A binder for this site on a Bacteroides glycosyltransferase faced a problem of mixed chemistry. The largely helical surface set oily side chains among charged and polar ones, and covering the former risked stripping water from the latter. Nothing was measured in the laboratory: all structures and effects on binding were computed.

Target sequence: NKFSNVYPTIIFIGRLEPKKQLHNILTAIYLLKKRQVNLNCVFIGNGSDKELLMKKAQELKIDKQVWFYGACYDEKQIAQLIFNADLCLSPGNVGLTSIHALSFGTPVITHNNFSHQMPEFEAIIKGVNGDFFKENDIEDMVTTTKNWFQNHPDKNAELIAHCYKIIDSKYNPYYQISIIKQALKQC

Starting binder, a 67-residue minibinder: MSKELEELLDLIVRKLKEIGIDFEEEIERLKEVIRSGKIDPNKLMVVLDQMPHTIQIEKTRQELRNQ

Co-folded model of the target and the binder:
Amino acid sequence: NKFSNVYPTIIFIGRLEPKKQLHNILTAIYLLKKRQVNLNCVFIGNGSDKELLMKKAQELKIDKQVWFYGACYDEKQIAQLIFNADLCLSPGNVGLTSIHALSFGTPVITHNNFSHQMPEFEAIIKGVNGDFFKENDIEDMVTTTKNWFQNHPDKNAELIAHCYKIIDSKYNPYYQISIIKQALKQC
Amino acid sequence: MSKELEELLDLIVRKLKEIGIDFEEEIERLKEVIRSGKIDPNKLMVVLDQMPHTIQIEKTRQELRNQ
């Protein structure tokens, strides 16, 4: 555990590229800190924005709350990092990260412009295993994140079960193979 | 019979093989079903694009359960 404090931890997993809008996570942490809500963040991945994000974290004086883990190819380690996190936050399009986070018990927040999202946003059920904010609205993102932690002060067994439920019903290989077998029988 | 449909069919076959489905007779039947319009190939591709990740996730979940 990188953090010596007991703040809730946000996780992002993926390429650290401009389209992911990861600078908005840093802005949210900063604004929430000014409002007496302290959060940690771990970024798992590498990308062209890594150095810019590190510099921004230092300029905002939140660098001790932000962990740039680097790329990780150990699936068990990724799963442990996800499970130990309290929330997966994706300011840009979430894609398969929603399935990944929910599969290891971590709720997901991303933007609500669904025509821009890949289909996996459908795994997120507002108020149950995650939430949505208005795309490109930093204040709505901050408010949505704050309200999430107010309503879920810890990641308890009930919340973890809600994350698993959609995975166990619709986003697992056993269900998915049944869809393919049904398609093969349409002869 | 569009060139775009045939390219999508080739991609679907490649994705099926990547997840371990490589039964030539069944693959050819699937191509015929898609060409006939009975199945939306884009919906099938969504599932196929997800499956390498959900397969790995399930493997990892089982390994962690056994610890």

Binder residues are given below by position; names such as I180 denote target residues unless marked otherwise. Each round was built on the current lead, initially the starting binder, and compared with it.

## Round 1

The substitutions were I to F at position 19, which had grazed I180 from helix 1, and M to K at position 51, which had lain against Q176, I177 and I180 from helix 3. With both applied, predicted binding was greatly reduced. No reliable complex emerged. Lysine may have brought a charge into an oily patch, though its effect was not isolated.

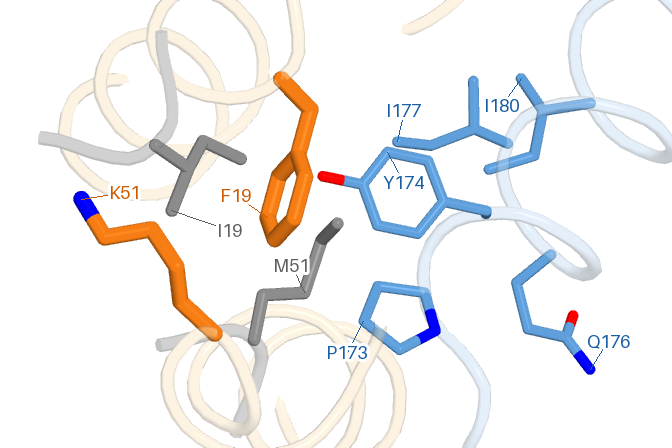
M to K at 51 and I to F at 19 near target P173, I177 and I180, with old side chains gray, new ones orange and target residues blue. These views use one predicted model apiece and draw its polar contacts as dashes; the text follows the consensus of the predictions, so the two can differ.

## Round 2

Q to E at position 50 accompanied L to D at position 64, both in helix 3. The glutamine had hydrogen-bonded to E120 and Q176; the leucine had touched K76. The variant's modelled hold was far weaker, and its placement uncertain. A glutamate would probably repel E120 and could not donate the amide's hydrogen bonds.

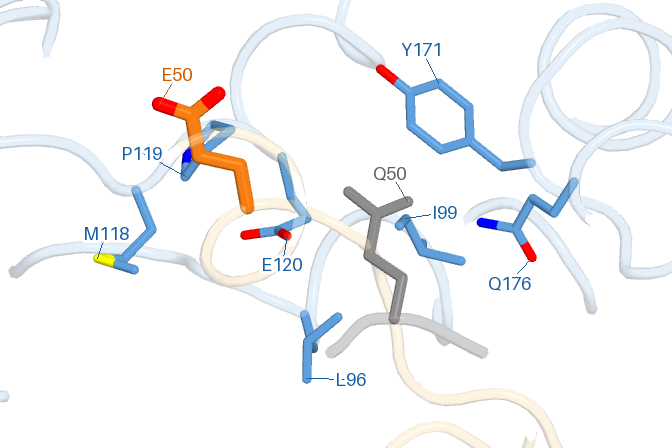
Q to E at 50, overlaid on the earlier pose, near target E120, Y171 and Q176.

## Round 3

Helix 3 received I to H at position 57 and E to D at position 63. The isoleucine had nestled against H100, S103 and F104, while the glutamate had skimmed K76. This pair was expected to underperform the current lead badly. No dependable pose resulted; polar histidine perhaps suited the hollow beside F104 poorly.

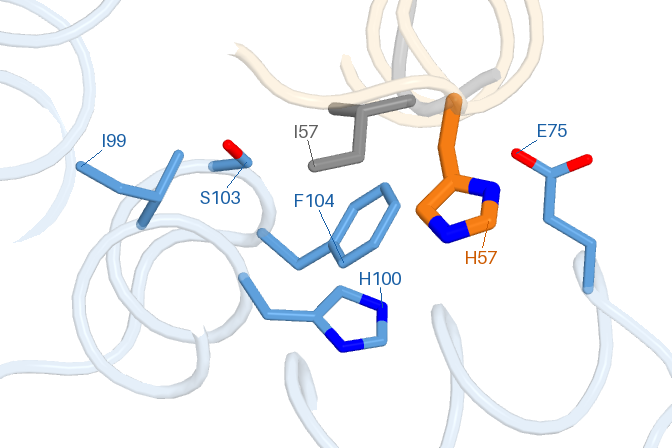
I to H at 57 near target H100, S103 and F104.

## Round 4

I to F at position 21, a loop residue touching I177 and I180, came with Q to Y at position 62, which had hydrogen-bonded to Y174. Taken together, they appeared to favor predicted binding, and this became the current lead. The phenylalanine touched I180, the tyrosine found no stable partner, and binder E26 and K38 reached L184 and Q186, respectively. These contacts did not clearly explain the gain.

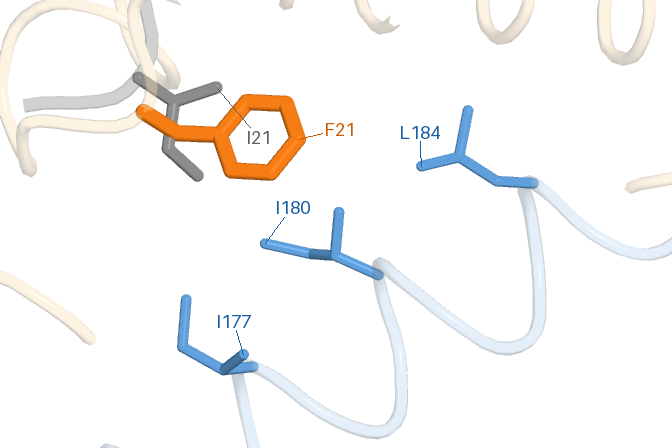
I to F at 21 near target I177, I180 and L184.

## Round 5

T to S at position 54 was paired with L to E at position 64. The threonine had met Y171 and N172 and hydrogen-bonded to Q176; the leucine had touched K76. The computed verdict was much worse binding, without a trustworthy pose. Serine retained a hydroxyl but lacked the methyl, so lost packing may have contributed.

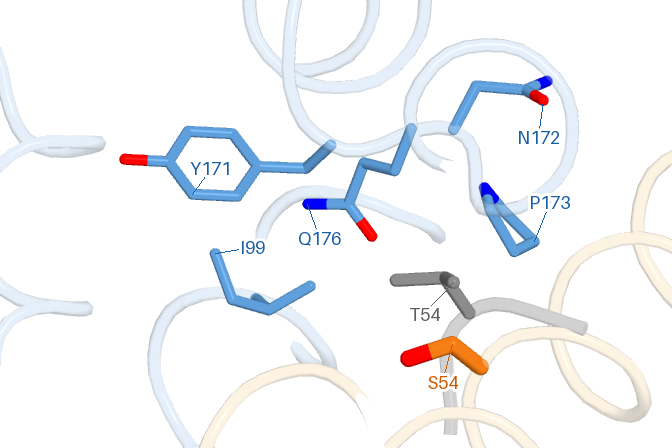
T to S at 54 near target Y171, N172 and Q176.

## Round 6

E to F at position 26, in helix 2 against L184, joined Q to N at position 56, in helix 3 against E75. With these, predicted binding weakened sharply. The binder could not be placed with confidence, leaving the cause unclear.

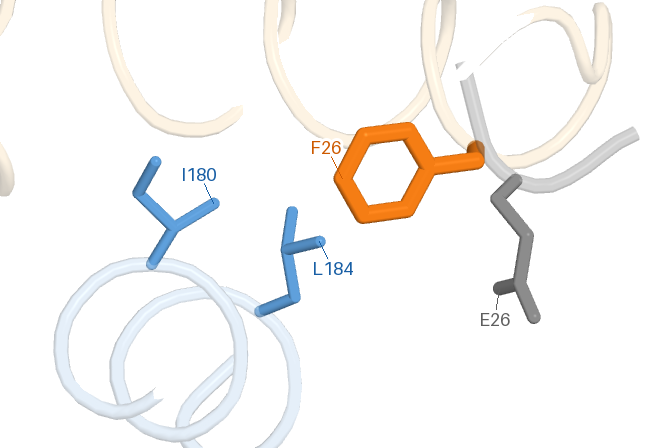
E to F at 26 near target I180 and L184.

## Round 7

T to I at position 54 altered the hydrogen-bond partner of Q176. R to N at position 61 replaced an arginine that had touched F104, hydrogen-bonded to the S103 backbone and formed a salt bridge with D168. With both applied, modelled binding was severely reduced and the pose unresolved. Isoleucine lacked the hydroxyl and asparagine the charge and reach; either loss could have mattered.

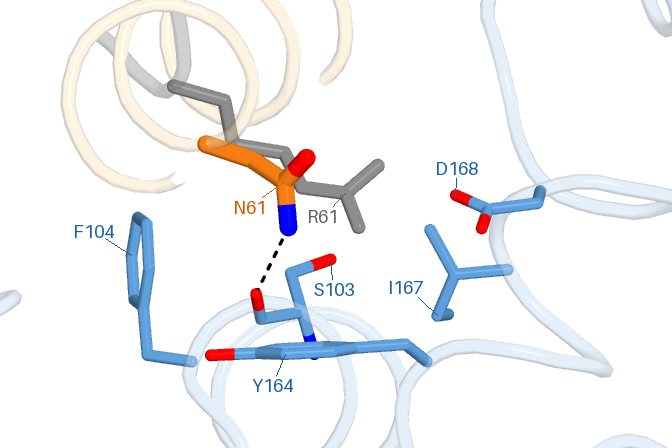
R to N at 61 near target S103, F104 and D168.

## Round 8

K to R at position 38 changed a loop residue bonded to the Q186 backbone, while R to Q at position 61 changed the partner of D168. This variant's predicted hold was much weaker, with no credible placement. Neutral glutamine could not form the salt bridge, making it the likelier cause.

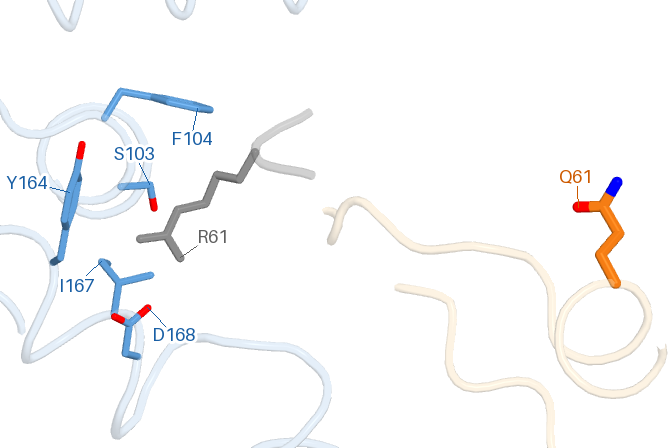
R to Q at 61, overlaid on the earlier pose, near target S103, F104 and D168.

## Round 9

E to H at position 26, beside L184, came with M to F at position 51, then touching P173 and Q176. The pair was expected to fall far behind the current lead. Histidine only brushed L184 and K185. Phenylalanine added I177, but binder L16, L30 and V33 lost contacts, and binder E58 approached the like-charged D168. The rigid ring may have shifted the binder where flexible methionine had fitted.

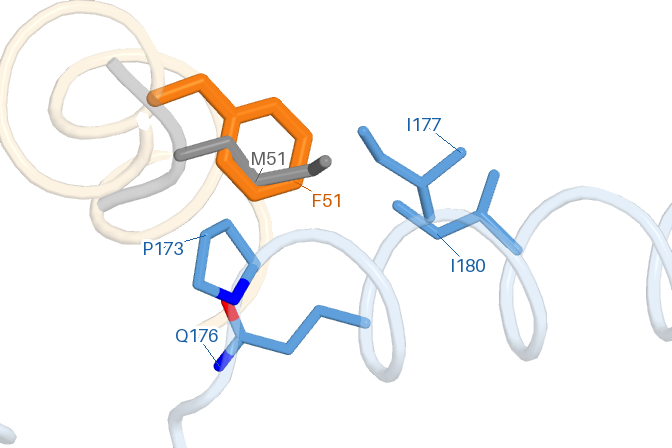
M to F at 51 near target P173, Q176 and I177.

## Round 10

The substitutions were L to Y at position 16, in helix 1 against I180, and E to L at position 58, in helix 3 against P173 and Y174. Together they appeared to favor modelled binding, and both entered the current lead.

Tyrosine lay against P173 and I177 and hydrogen-bonded to the P173 backbone, while leucine kept the glutamate's partners. Binder F21 moved to Y174, and binder F23 gained I177 and K181. Better nonpolar coverage and removal of an acid near D168 were both plausible reasons.

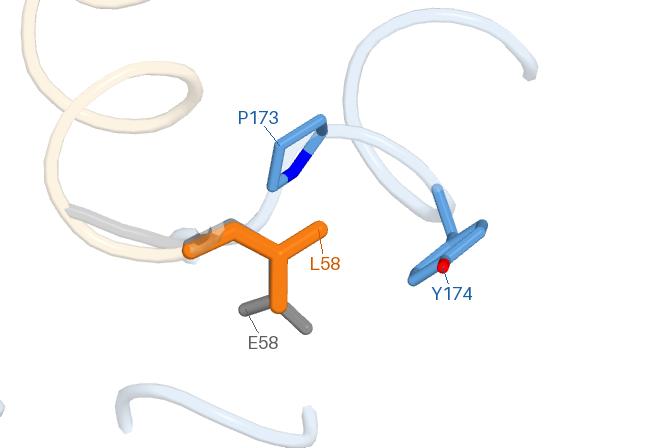
E to L at 58 near target P173 and Y174.

## Round 11

R to M at position 29 changed a helix 2 residue bonded to the L184 backbone; I to F at position 39 changed a loop residue touching A183 and C187. The predicted verdict was far worse binding. Methionine made no lasting contact, phenylalanine kept only C187, and binder L44 left I180 and A183. The lost hydrogen bond or added bulk may have loosened this edge.

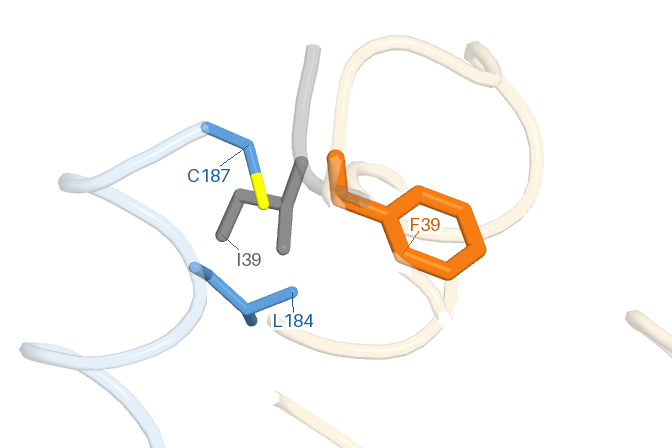
I to F at 39 near target L184 and C187, with the old binder overlaid on the new pose.

## Round 12

H to I at position 53, against L96, accompanied T to I at position 54, hydrogen-bonded to Q176. With these, computed binding weakened greatly. Both isoleucines retained their neighbors, but that hydrogen bond disappeared. Alongside the serine result, this suggested that position 54 needed both threonine's hydroxyl and its shape.

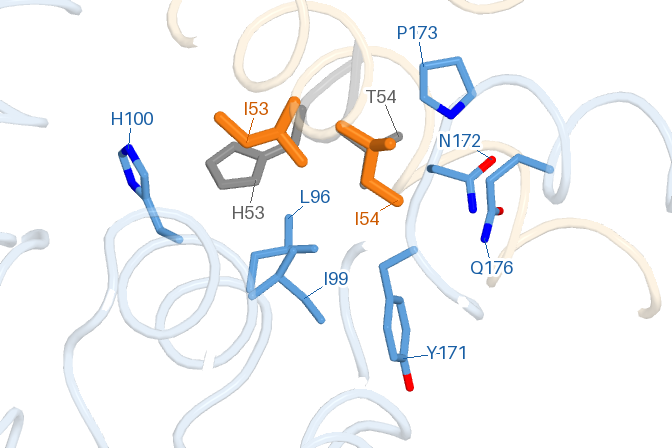
T to I at 54 and H to I at 53 near target L96, Y171 and Q176.

## Round 13

R to E at position 61, the partner of S103, F104 and D168, came with E to L at position 63, at the fringe of K76. With both applied, predicted binding was reduced. Leucine found no steady partner, and glutamate faced D168, presumably exchanging attraction for repulsion. The neutral replacements at 61 had fared worse still, but with different companion substitutions.

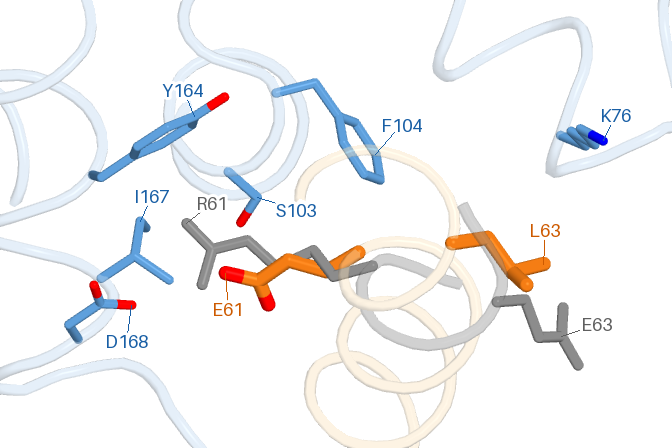
R to E at 61 and E to L at 63 near target K76, F104 and D168.

## Round 14

F to L at position 23, a loop residue against I177 and K181, joined L to F at position 64, against K76. The variant's modelled hold was far weaker. Leucine kept only I177, while phenylalanine reached A79, Q80, F83 and F104. Binder Y16 traded its P173 hydrogen bond for one to Q176, and binder L44 and Q50 lost packing, so the new contacts may have come at a cost elsewhere.

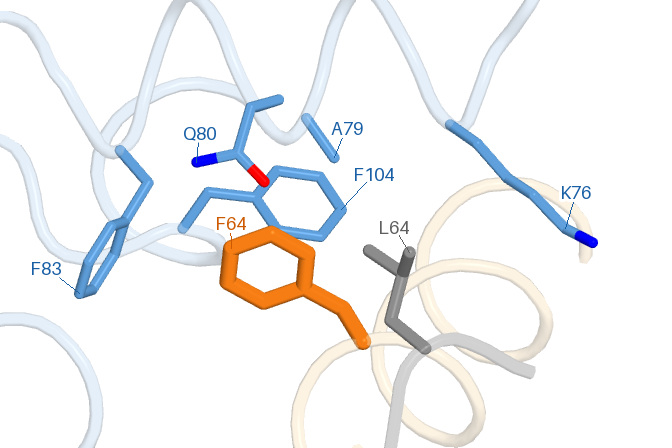
L to F at 64 near target A79, Q80, F83 and F104.

## Round 15

Y to V at position 16 replaced the residue spanning P173 and I177, and E to P at position 63 replaced one grazing K76. This pair was expected to trail the current lead by a wide margin. Neither new residue held a contact, and binder F21 and F23 lost theirs. Valine was probably too short, and proline may have disturbed helix 3.

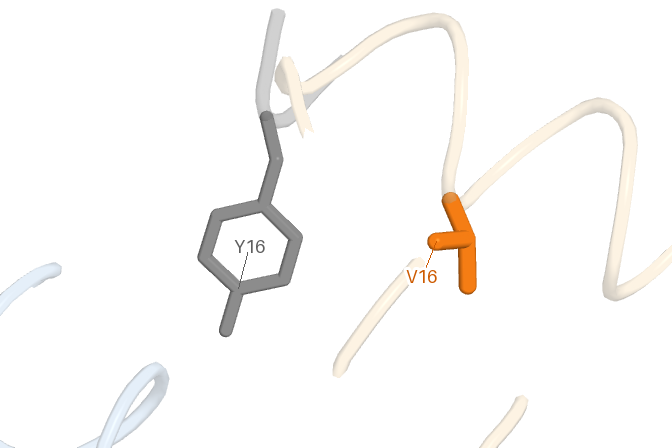
Y to V at 16, with the old binder overlaid on the new pose and no target residue close enough to draw.

## Round 16

Q to R at position 56, beside E75, was combined with R to E at position 61, bridged to D168. Together they appeared to disfavor predicted binding. The new arginine formed a salt bridge with E75, but glutamate again sat near D168. The added bridge apparently did not repay the reversed charge.

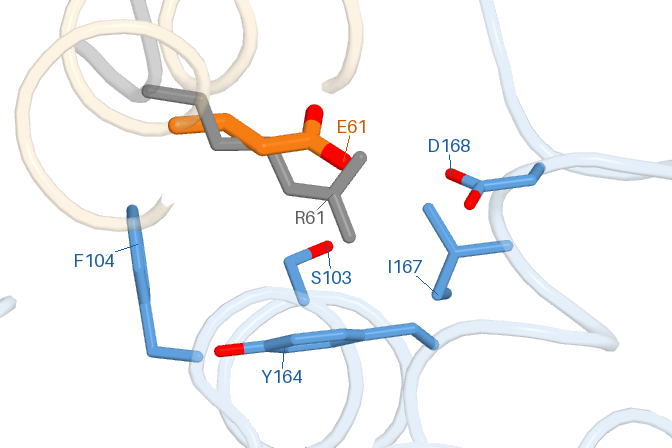
R to E at 61 near target S103, F104 and D168.

## Round 17

F to L at position 23, against I177 and K181, returned with L to K at position 64, against K76. The computed verdict was worse binding. Leucine again lost K181, lysine found no consistent partner, and binder Y16 lost its backbone hydrogen bond. That recurring loss suggested that the ring at 23 helped position the tyrosine.

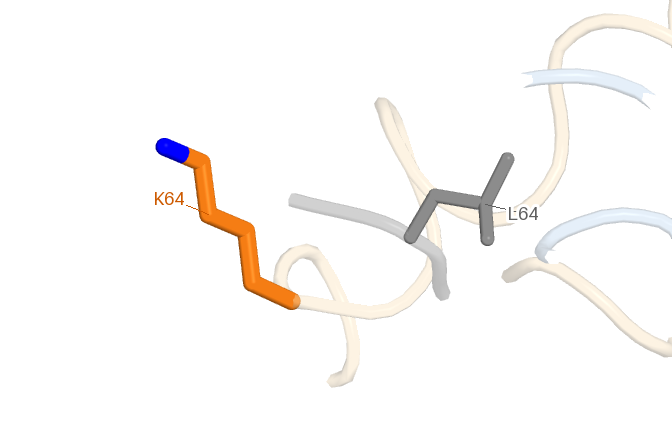
L to K at 64, with the old binder overlaid on the new pose and no target residue close enough to draw.

## Round 18

Helix 3 received L to R at position 44, against I180 and A183, and L to Q at position 64, against K76. With these, predicted binding weakened steeply. Both new side chains only skimmed the target, and binder V47 left I179. Arginine was probably ill suited to the nonpolar patch.

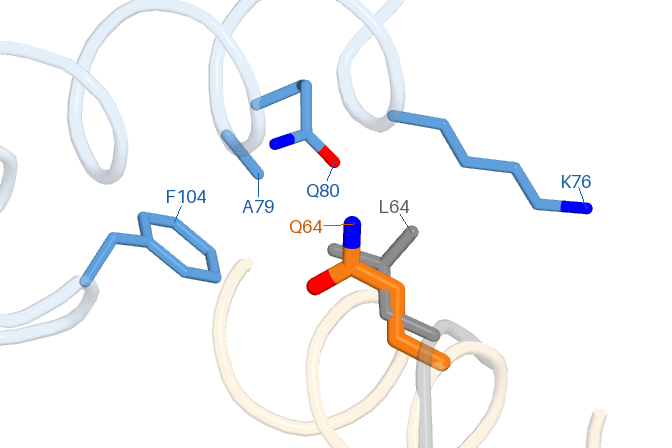
L to Q at 64 near target K76, A79, Q80 and F104.

## What the target wanted

The best design came from round 10 and was predicted to bind far better than the start. It carried Y16, F21, L58 and Y62, the last now hydrogen-bonded to Y174.

Final binder: MSKELEELLDLIVRKYKEIGFDFEEEIERLKEVIRSGKIDPNKLMVVLDQMPHTIQILKTRYELRNQ

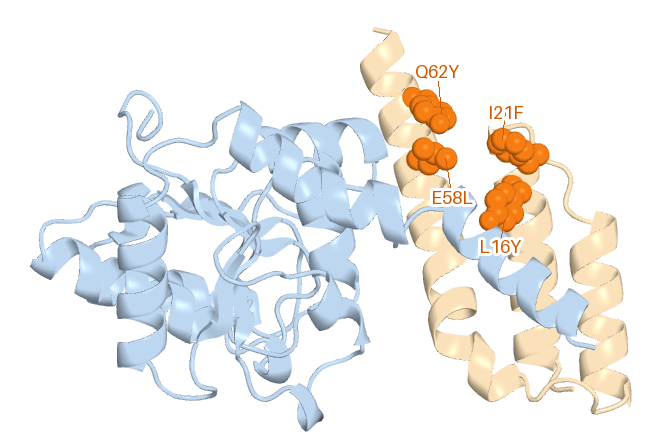
The final complex, with the target pale blue, the binder pale orange and side chains differing from the start as orange spheres.

Because substitutions came in pairs, the lessons for single positions remained inferences. The predictions favored an interface carried by helix 3, with nonpolar side chains on the target's oily patches: leucine at 44 and methionine at 51 near I180, isoleucine at 57 near F104, and leucine at 58 against P173 and Y174. Aromatic rings at 16, 21 and 23 extended that coverage, with the tyrosine at 16 also bonding to the backbone.

The favored polar anchors were glutamine at 50 for E120 and Q176, threonine at 54 for Q176, and arginine at 61 for D168 and the S103 backbone. The predictions argued against acids facing E120 or D168, charges on the I180 patch, and smaller residues at 16 or 23. Extra bulk at 39, 51 or 64 also accompanied losses, and no variant replacing leucine at 64 was predicted to do better.